# Substitutions in a minibinder against the KH-like domain of Der

The target was the KH-like domain of the GTPase Der from Mycobacterium bovis.

Target sequence: TRIATGPLNTWLTEVTAATPPPVRGGKQPRILFATQATARPPTFVLFTTGFLEAGYRRFLERRLRETFGFDGSPIRVNVRVRE

Starting minibinder: PLEDFRRIRRAAQRSLEASPEDAPEAFRELIDEFDRGEGVVRADERLGDMHDFLKGAYRRVVRTGSSPDITEFEIIAQAAYERLQDLIAALEAQ

Predicted complex (target, then binder):
């Protein structure tokens, strides 16, 4: 299943507002936008201002599974940090 | 802004349709079209962020003399294409 970028980013805005990423190095990373790169396996790429702590990435993976129906499926969450 | 969005969308579509041999040229064209339309690109926060990532990826190519990371460019091009589809649809609905 492939999630369109619009709904994905709407969801992402809501999730990160409710549960912001932990602060690292004096700065809180921001997730700027995301897209689903592949469907098999479902792979999501997050474009950010900084690294996301591993626990936070696992939190996002869990929320993706619950929200979009990937329960029981392996998914990948990759992060691309700006500059 | 509609004409600029359509032009950039065409460049993104060409990037996604390009063969591996033609992909580097198509991605350079995409960056050029974002640059040309920077005013309208910057008006949309997501497009502006995508523009920044495209420029960063291209700077790495220039700095290292390496071939572009085709996968990274394709991922950004897909995100841009879908965003532009939404923006164009919203303007056409007005």

Nothing here was measured: all structures and outcomes are computational predictions.

## Trial 1: M50F+E72Q

Relative to the starting design, M50F+E72Q was predicted to strongly disfavor complex formation. Binder Met50, on helix 3, had rested against target Phe33, while Glu72, on helix 4, had formed a salt bridge with target Arg80. The variant could not be placed reliably on the target, so there were no new contacts to interpret. The rigid ring, the lost charge or both may have been responsible.

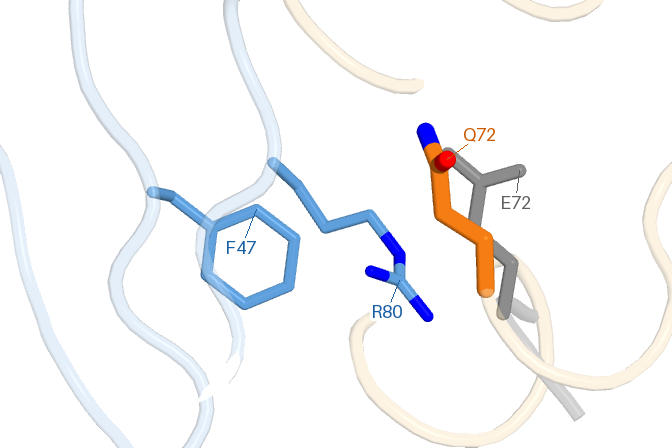
E72Q beside target Phe47 and Arg80, with the old side chain gray, the new one orange and target residues blue. Only one of the repeated predictions is pictured each time, with dashes for its possible hydrogen bonds; a bond that most other predictions lack is treated as absent in the text.

## Trial 2: E38A

The E38A change greatly increased the binder's predicted affinity, and this variant became the working design. Neither glutamate nor alanine at this helix 2 position kept any consistent contact with the target. Alanine's preference for helices might have steadied the fold, but the residue's contacts offered no explanation.

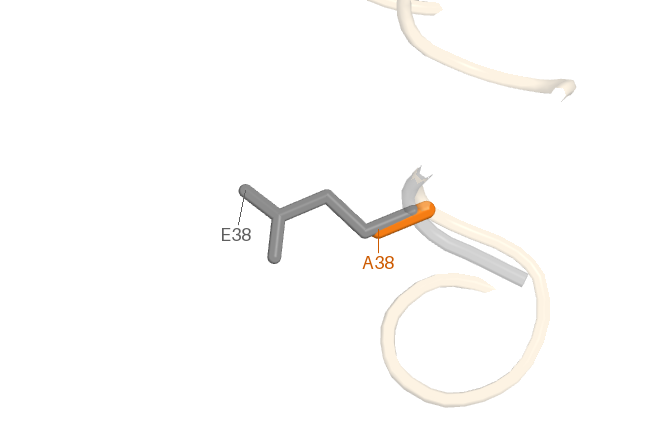
E38A, with no target residue near enough to draw.

## Trial 3: A79N

The prediction placed A79N far below the working design. Binder Ala79, on helix 4, had tucked its methyl group against target Phe33 and Thr35. Asparagine kept Thr35, reached target Thr5 and hydrogen-bonded to the target backbone at Ala34, but left Phe33. The salt bridge from binder Glu82 to target Arg2 also disappeared, suggesting that the larger side chain disturbed a close fit.

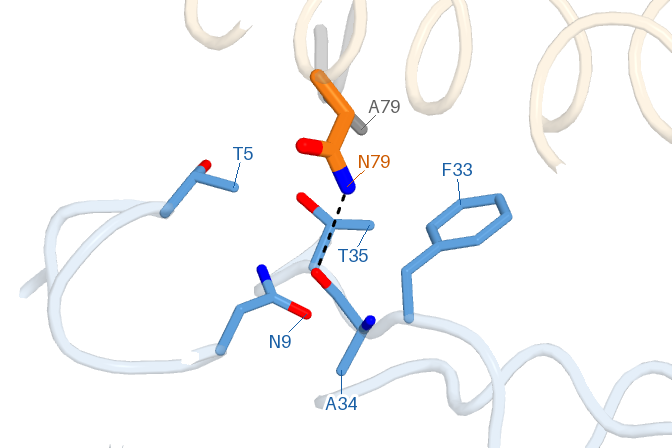
A79N among target Thr5, Asn9, Phe33, Ala34 and Thr35.

## Trial 4: D49W

Modelled binding after D49W was far worse than that of the working design. Binder Asp49, on helix 3, had lain against target Leu32 and Phe33 while pairing with target Arg82. Tryptophan retained the packing and extended it to target Arg30, but gave up the salt bridge. The bulky indole was perhaps a poor trade for a compact polar group.

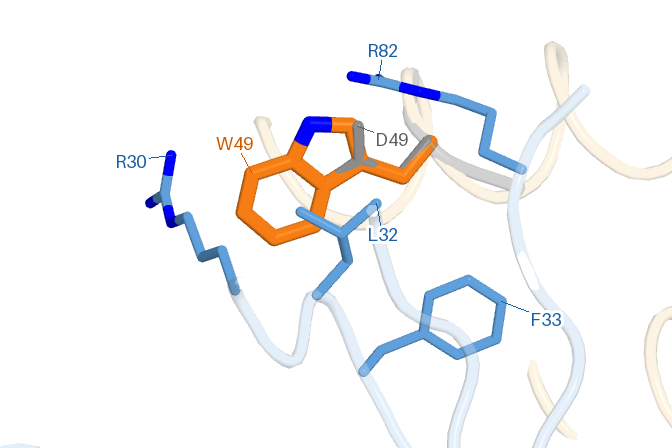
D49W with target Arg30, Leu32, Phe33 and Arg82.

## Trial 5: D49M+M50I

Compared with the working design, D49M+M50I appeared in the model to disfavor the complex strongly. Both new side chains met target Phe33, and binder Met49 still touched target Leu32, but it could not pair with target Arg82. Binder Ala79 also lost target Thr35, and binder Glu82 its bridge to target Arg2. This trial alone could not separate the two substitutions.

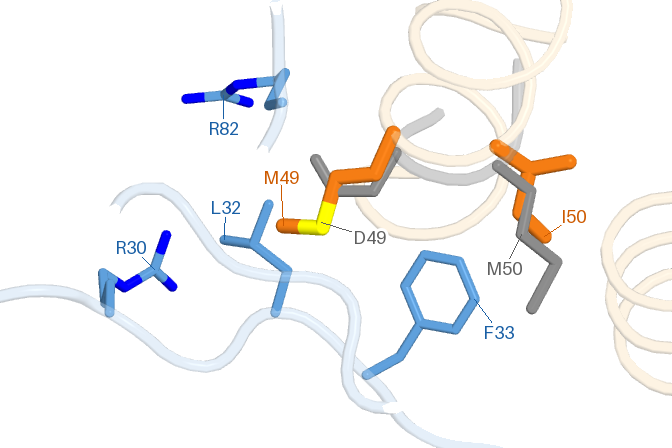
D49M+M50I with target Arg30, Leu32, Phe33 and Arg82.

## Trial 6: D86A

The D86A change sharply decreased predicted affinity. Binder Asp86, on helix 4, had only grazed target Gly6, and alanine made no lasting contact. So small a difference in contacts did not explain so large a loss.

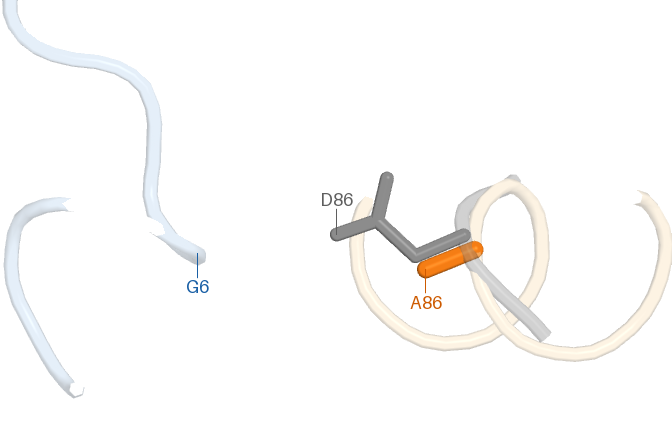
D86A near target Gly6.

## Trial 7: R46M+E74K

The calculation put R46M+E74K above the working design, and both substitutions were carried forward. On helix 3, binder Arg46 had leaned on target Asn9; methionine kept that contact and added target Phe33. Binder position 74, on helix 4, stayed clear of the target with either charge. A flexible nonpolar chain against the aromatic ring was a plausible source of the gain, although neither substitution was tested alone.

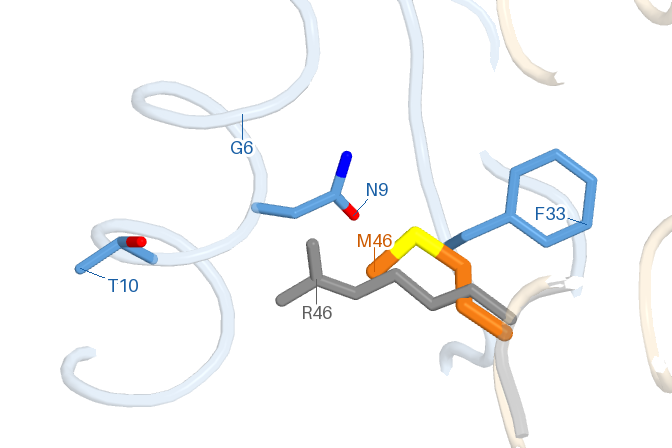
R46M with target Gly6, Asn9, Thr10 and Phe33.

## Trial 8: M50I+Q78H

Predicted binding after M50I+Q78H was on par with that of the working design, which was retained. Isoleucine met target Phe33 as methionine had. On helix 4, binder Gln78 had lain against target Arg2, whereas histidine settled against target Thr35, and binder Glu82 lost its bridge to Arg2. That bridge therefore seemed dispensable here, unless the new packing compensated.

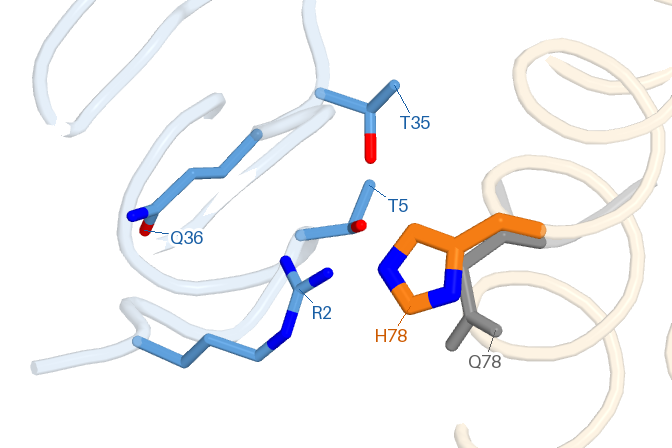
Q78H with target Arg2, Thr5, Thr35 and Gln36.

## Trial 9: E82L

Relative to the working design, E82L was predicted to disfavor complex formation heavily. Binder Glu82, on helix 4, had sat against target Thr5, hydrogen-bonding to both its side chain and backbone, and had paired with target Arg2. Leucine could form none of these polar bonds and merely brushed target Thr5 and Thr35. The bridge from binder Asp49 to target Arg82 went too. The carboxylate had probably anchored this end of the interface.

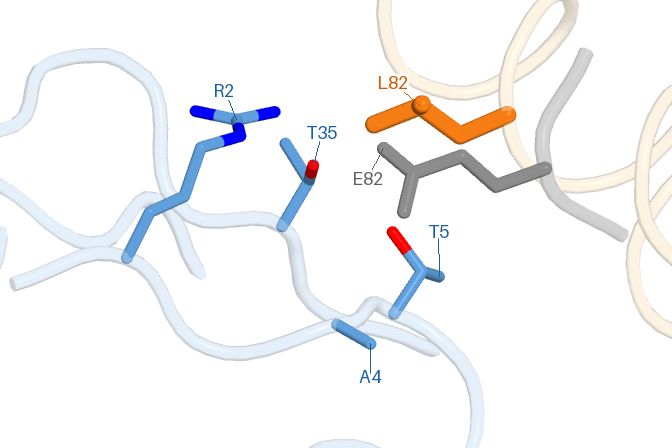
E82L with target Arg2, Ala4, Thr5 and Thr35.

## Trial 10: F5I+D49H

The F5I+D49H change left computed affinity essentially unaltered and was not kept. Binder position 5, on helix 1, had no persistent target contact before or after. Binder His49 preserved the packing against target Leu32 and Phe33 without the bridge to Arg82. Meanwhile, target Arg80 paired with binder Glu72 but also came near the like charge of binder Arg60. The Asp49 bridge was apparently replaceable in this background, perhaps because histidine remained polar and moderate in size.

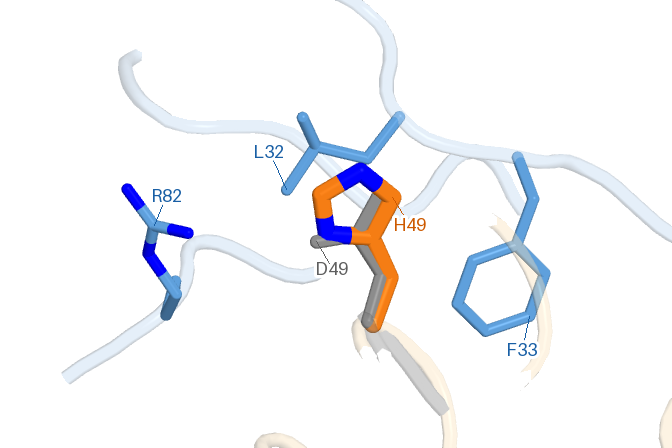
D49H with target Leu32, Phe33 and Arg82.

## Trial 11: E82Y

E82Y ranked far below the working design in the prediction. Tyrosine still lay against target Thr5, but lost both hydrogen bonds to it and the bridge to target Arg2. Binder Gln78 gained hydrogen bonds to target Thr35 and the backbone of Gln36, which apparently could not make up for the missing carboxylate.

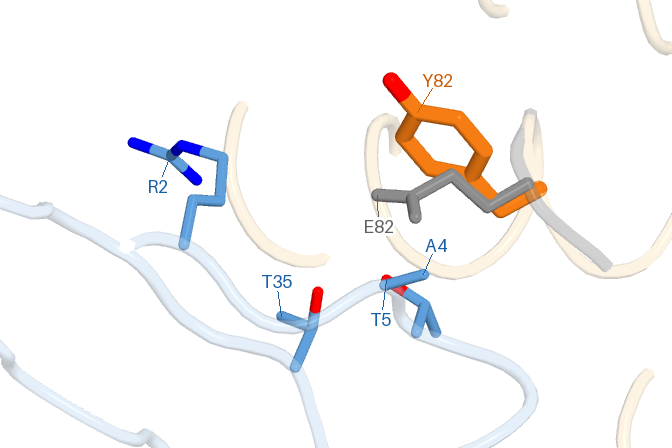
E82Y with target Arg2, Ala4, Thr5 and Thr35.

## Trial 12: M50I

Expected binding after M50I alone was about equal to that of the working design, so methionine stayed. Either aliphatic side chain covered target Phe33. This tolerance pointed to D49M as the likelier cause of the loss in trial 5, although the working design had changed since then.

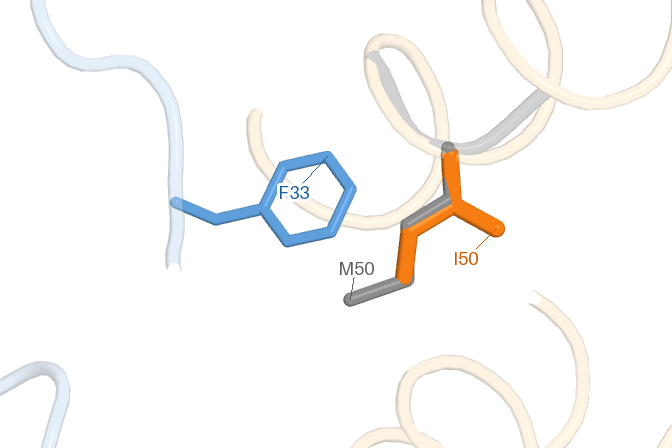
M50I beside target Phe33.

## Trial 13: A79T

Against the working design, A79T seemed in the model to strongly disfavor association. Threonine touched target Phe33 and Thr35, as alanine had, but binder Asp49 lost its bridge to target Arg82. As with asparagine, extra bulk and polarity may have unsettled a spot where the helix ran close to the target.

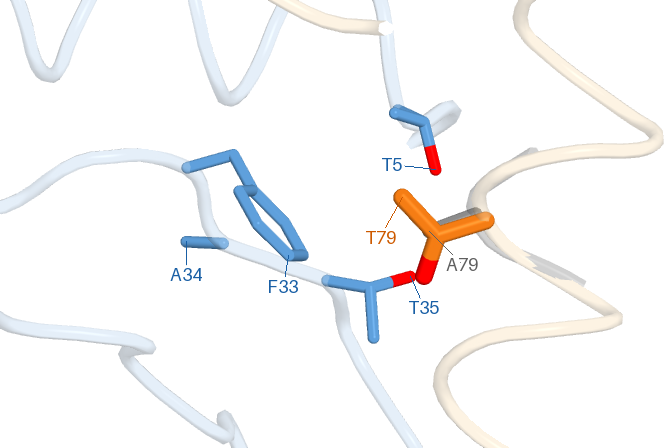
A79T with target Thr5, Phe33, Ala34 and Thr35.

## Trial 14: I76Y

The I76Y change decreased predicted affinity. Both side chains reached target Phe47 from helix 4, but with tyrosine, binder Ile75 lost target Val45 and binder Ala79 lost target Phe33. The larger ring may have pried its neighbors away, outweighing a salt bridge gained between binder Glu72 and target Arg80.

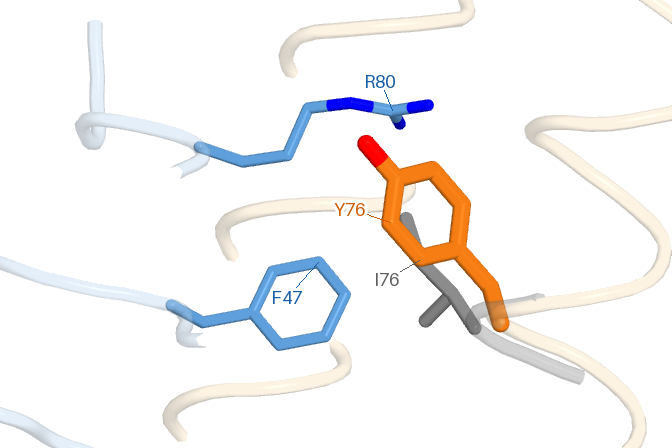
I76Y with target Phe47 and Arg80.

## Trial 15: F53E+A79T

The model placed F53E+A79T far below the working design. Binder Phe53, on helix 3, had nestled among target Leu32, Phe33, Phe47, Arg80, Val81 and Arg82. Glutamate kept Leu32 and Phe33 and bridged to Arg82 but abandoned the rest, and binder Ile75 came off target Val45 and Phe47. Binder Thr79 added a hydrogen bond to target Thr35. A charge in this hydrophobic patch was probably costly, but A79T had been very unfavorable alone, leaving the share of F53E uncertain.

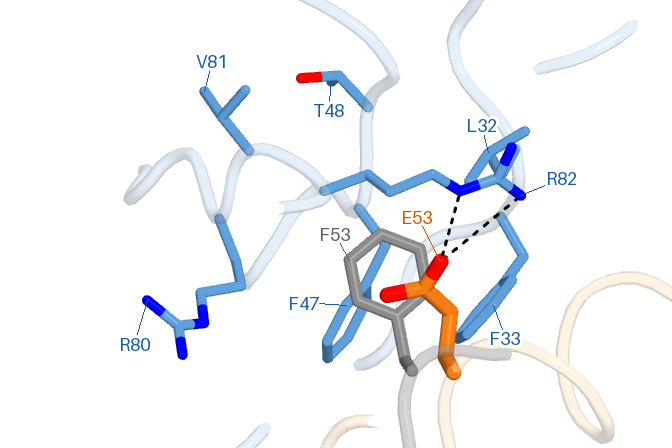
F53E among target Leu32, Phe33, Phe47, Arg80, Val81 and Arg82.

## Trial 16: D52Y+E82M

Predicted binding after D52Y+E82M was far worse than that of the working design. On helix 3, binder Tyr52 replaced aspartate's salt bridge to target Arg82 with packing, and hydrogen-bonded to the target backbone at Glu83. Binder Met82 lay against target Ala4 and Thr5 without glutamate's polar bonds. The loss resembled those of the other position 82 variants, so the effect of D52Y remained unresolved.

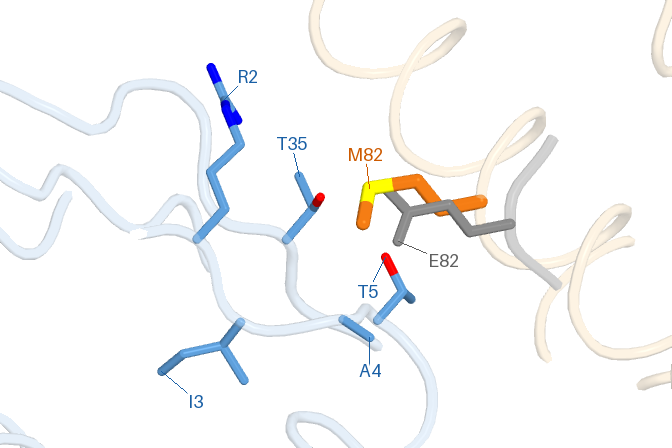
E82M with target Arg2, Ile3, Ala4, Thr5 and Thr35.

## The final design: E38A+R46M+E74K

The best design overall came from trial 7 and was predicted to bind far better than the start.

Final sequence: PLEDFRRIRRAAQRSLEASPEDAPEAFRELIDEFDRGAGVVRADEMLGDMHDFLKGAYRRVVRTGSSPDITEFKIIAQAAYERLQDLIAALEAQ

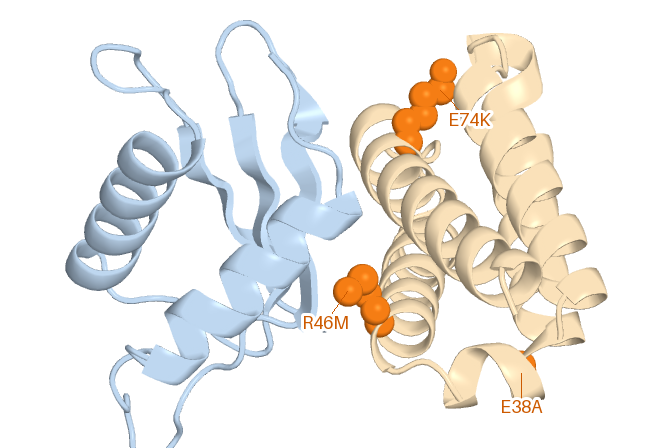
The final complex, with the target pale blue, the binder pale orange and the E38A+R46M+E74K side chains as orange spheres.

## What the predictions favored

The predictions favored a hydrophobic face on binder helices 3 and 4, laid across the target strands around Phe33 and Phe47. On the binder, that meant aromatic Phe53 at the center, isoleucines at 75 and 76, methionine or isoleucine at 50, and a small alanine at 79. Met46 extended this face and was favored together with Lys74.

At the rim, they favored binder Glu82, most likely for its hydrogen bonds to target Thr5. Binder Asp49 and Asp52 paired with target Arg82, though histidine at 49 was tolerated alongside F5I, and binder Arg60 and Arg63 paired with target Glu83. Binder Ala38 and Asp86 were both strongly preferred, for reasons their contacts did not reveal.

The binder substitutions to avoid were larger polar residues at 79, nonpolar or aromatic residues at 82, tyrosine at 76, and tryptophan or probably methionine at 49. New contacts seldom paid off in these models when the close packing or the hydrogen bonds to target Thr5 were disturbed.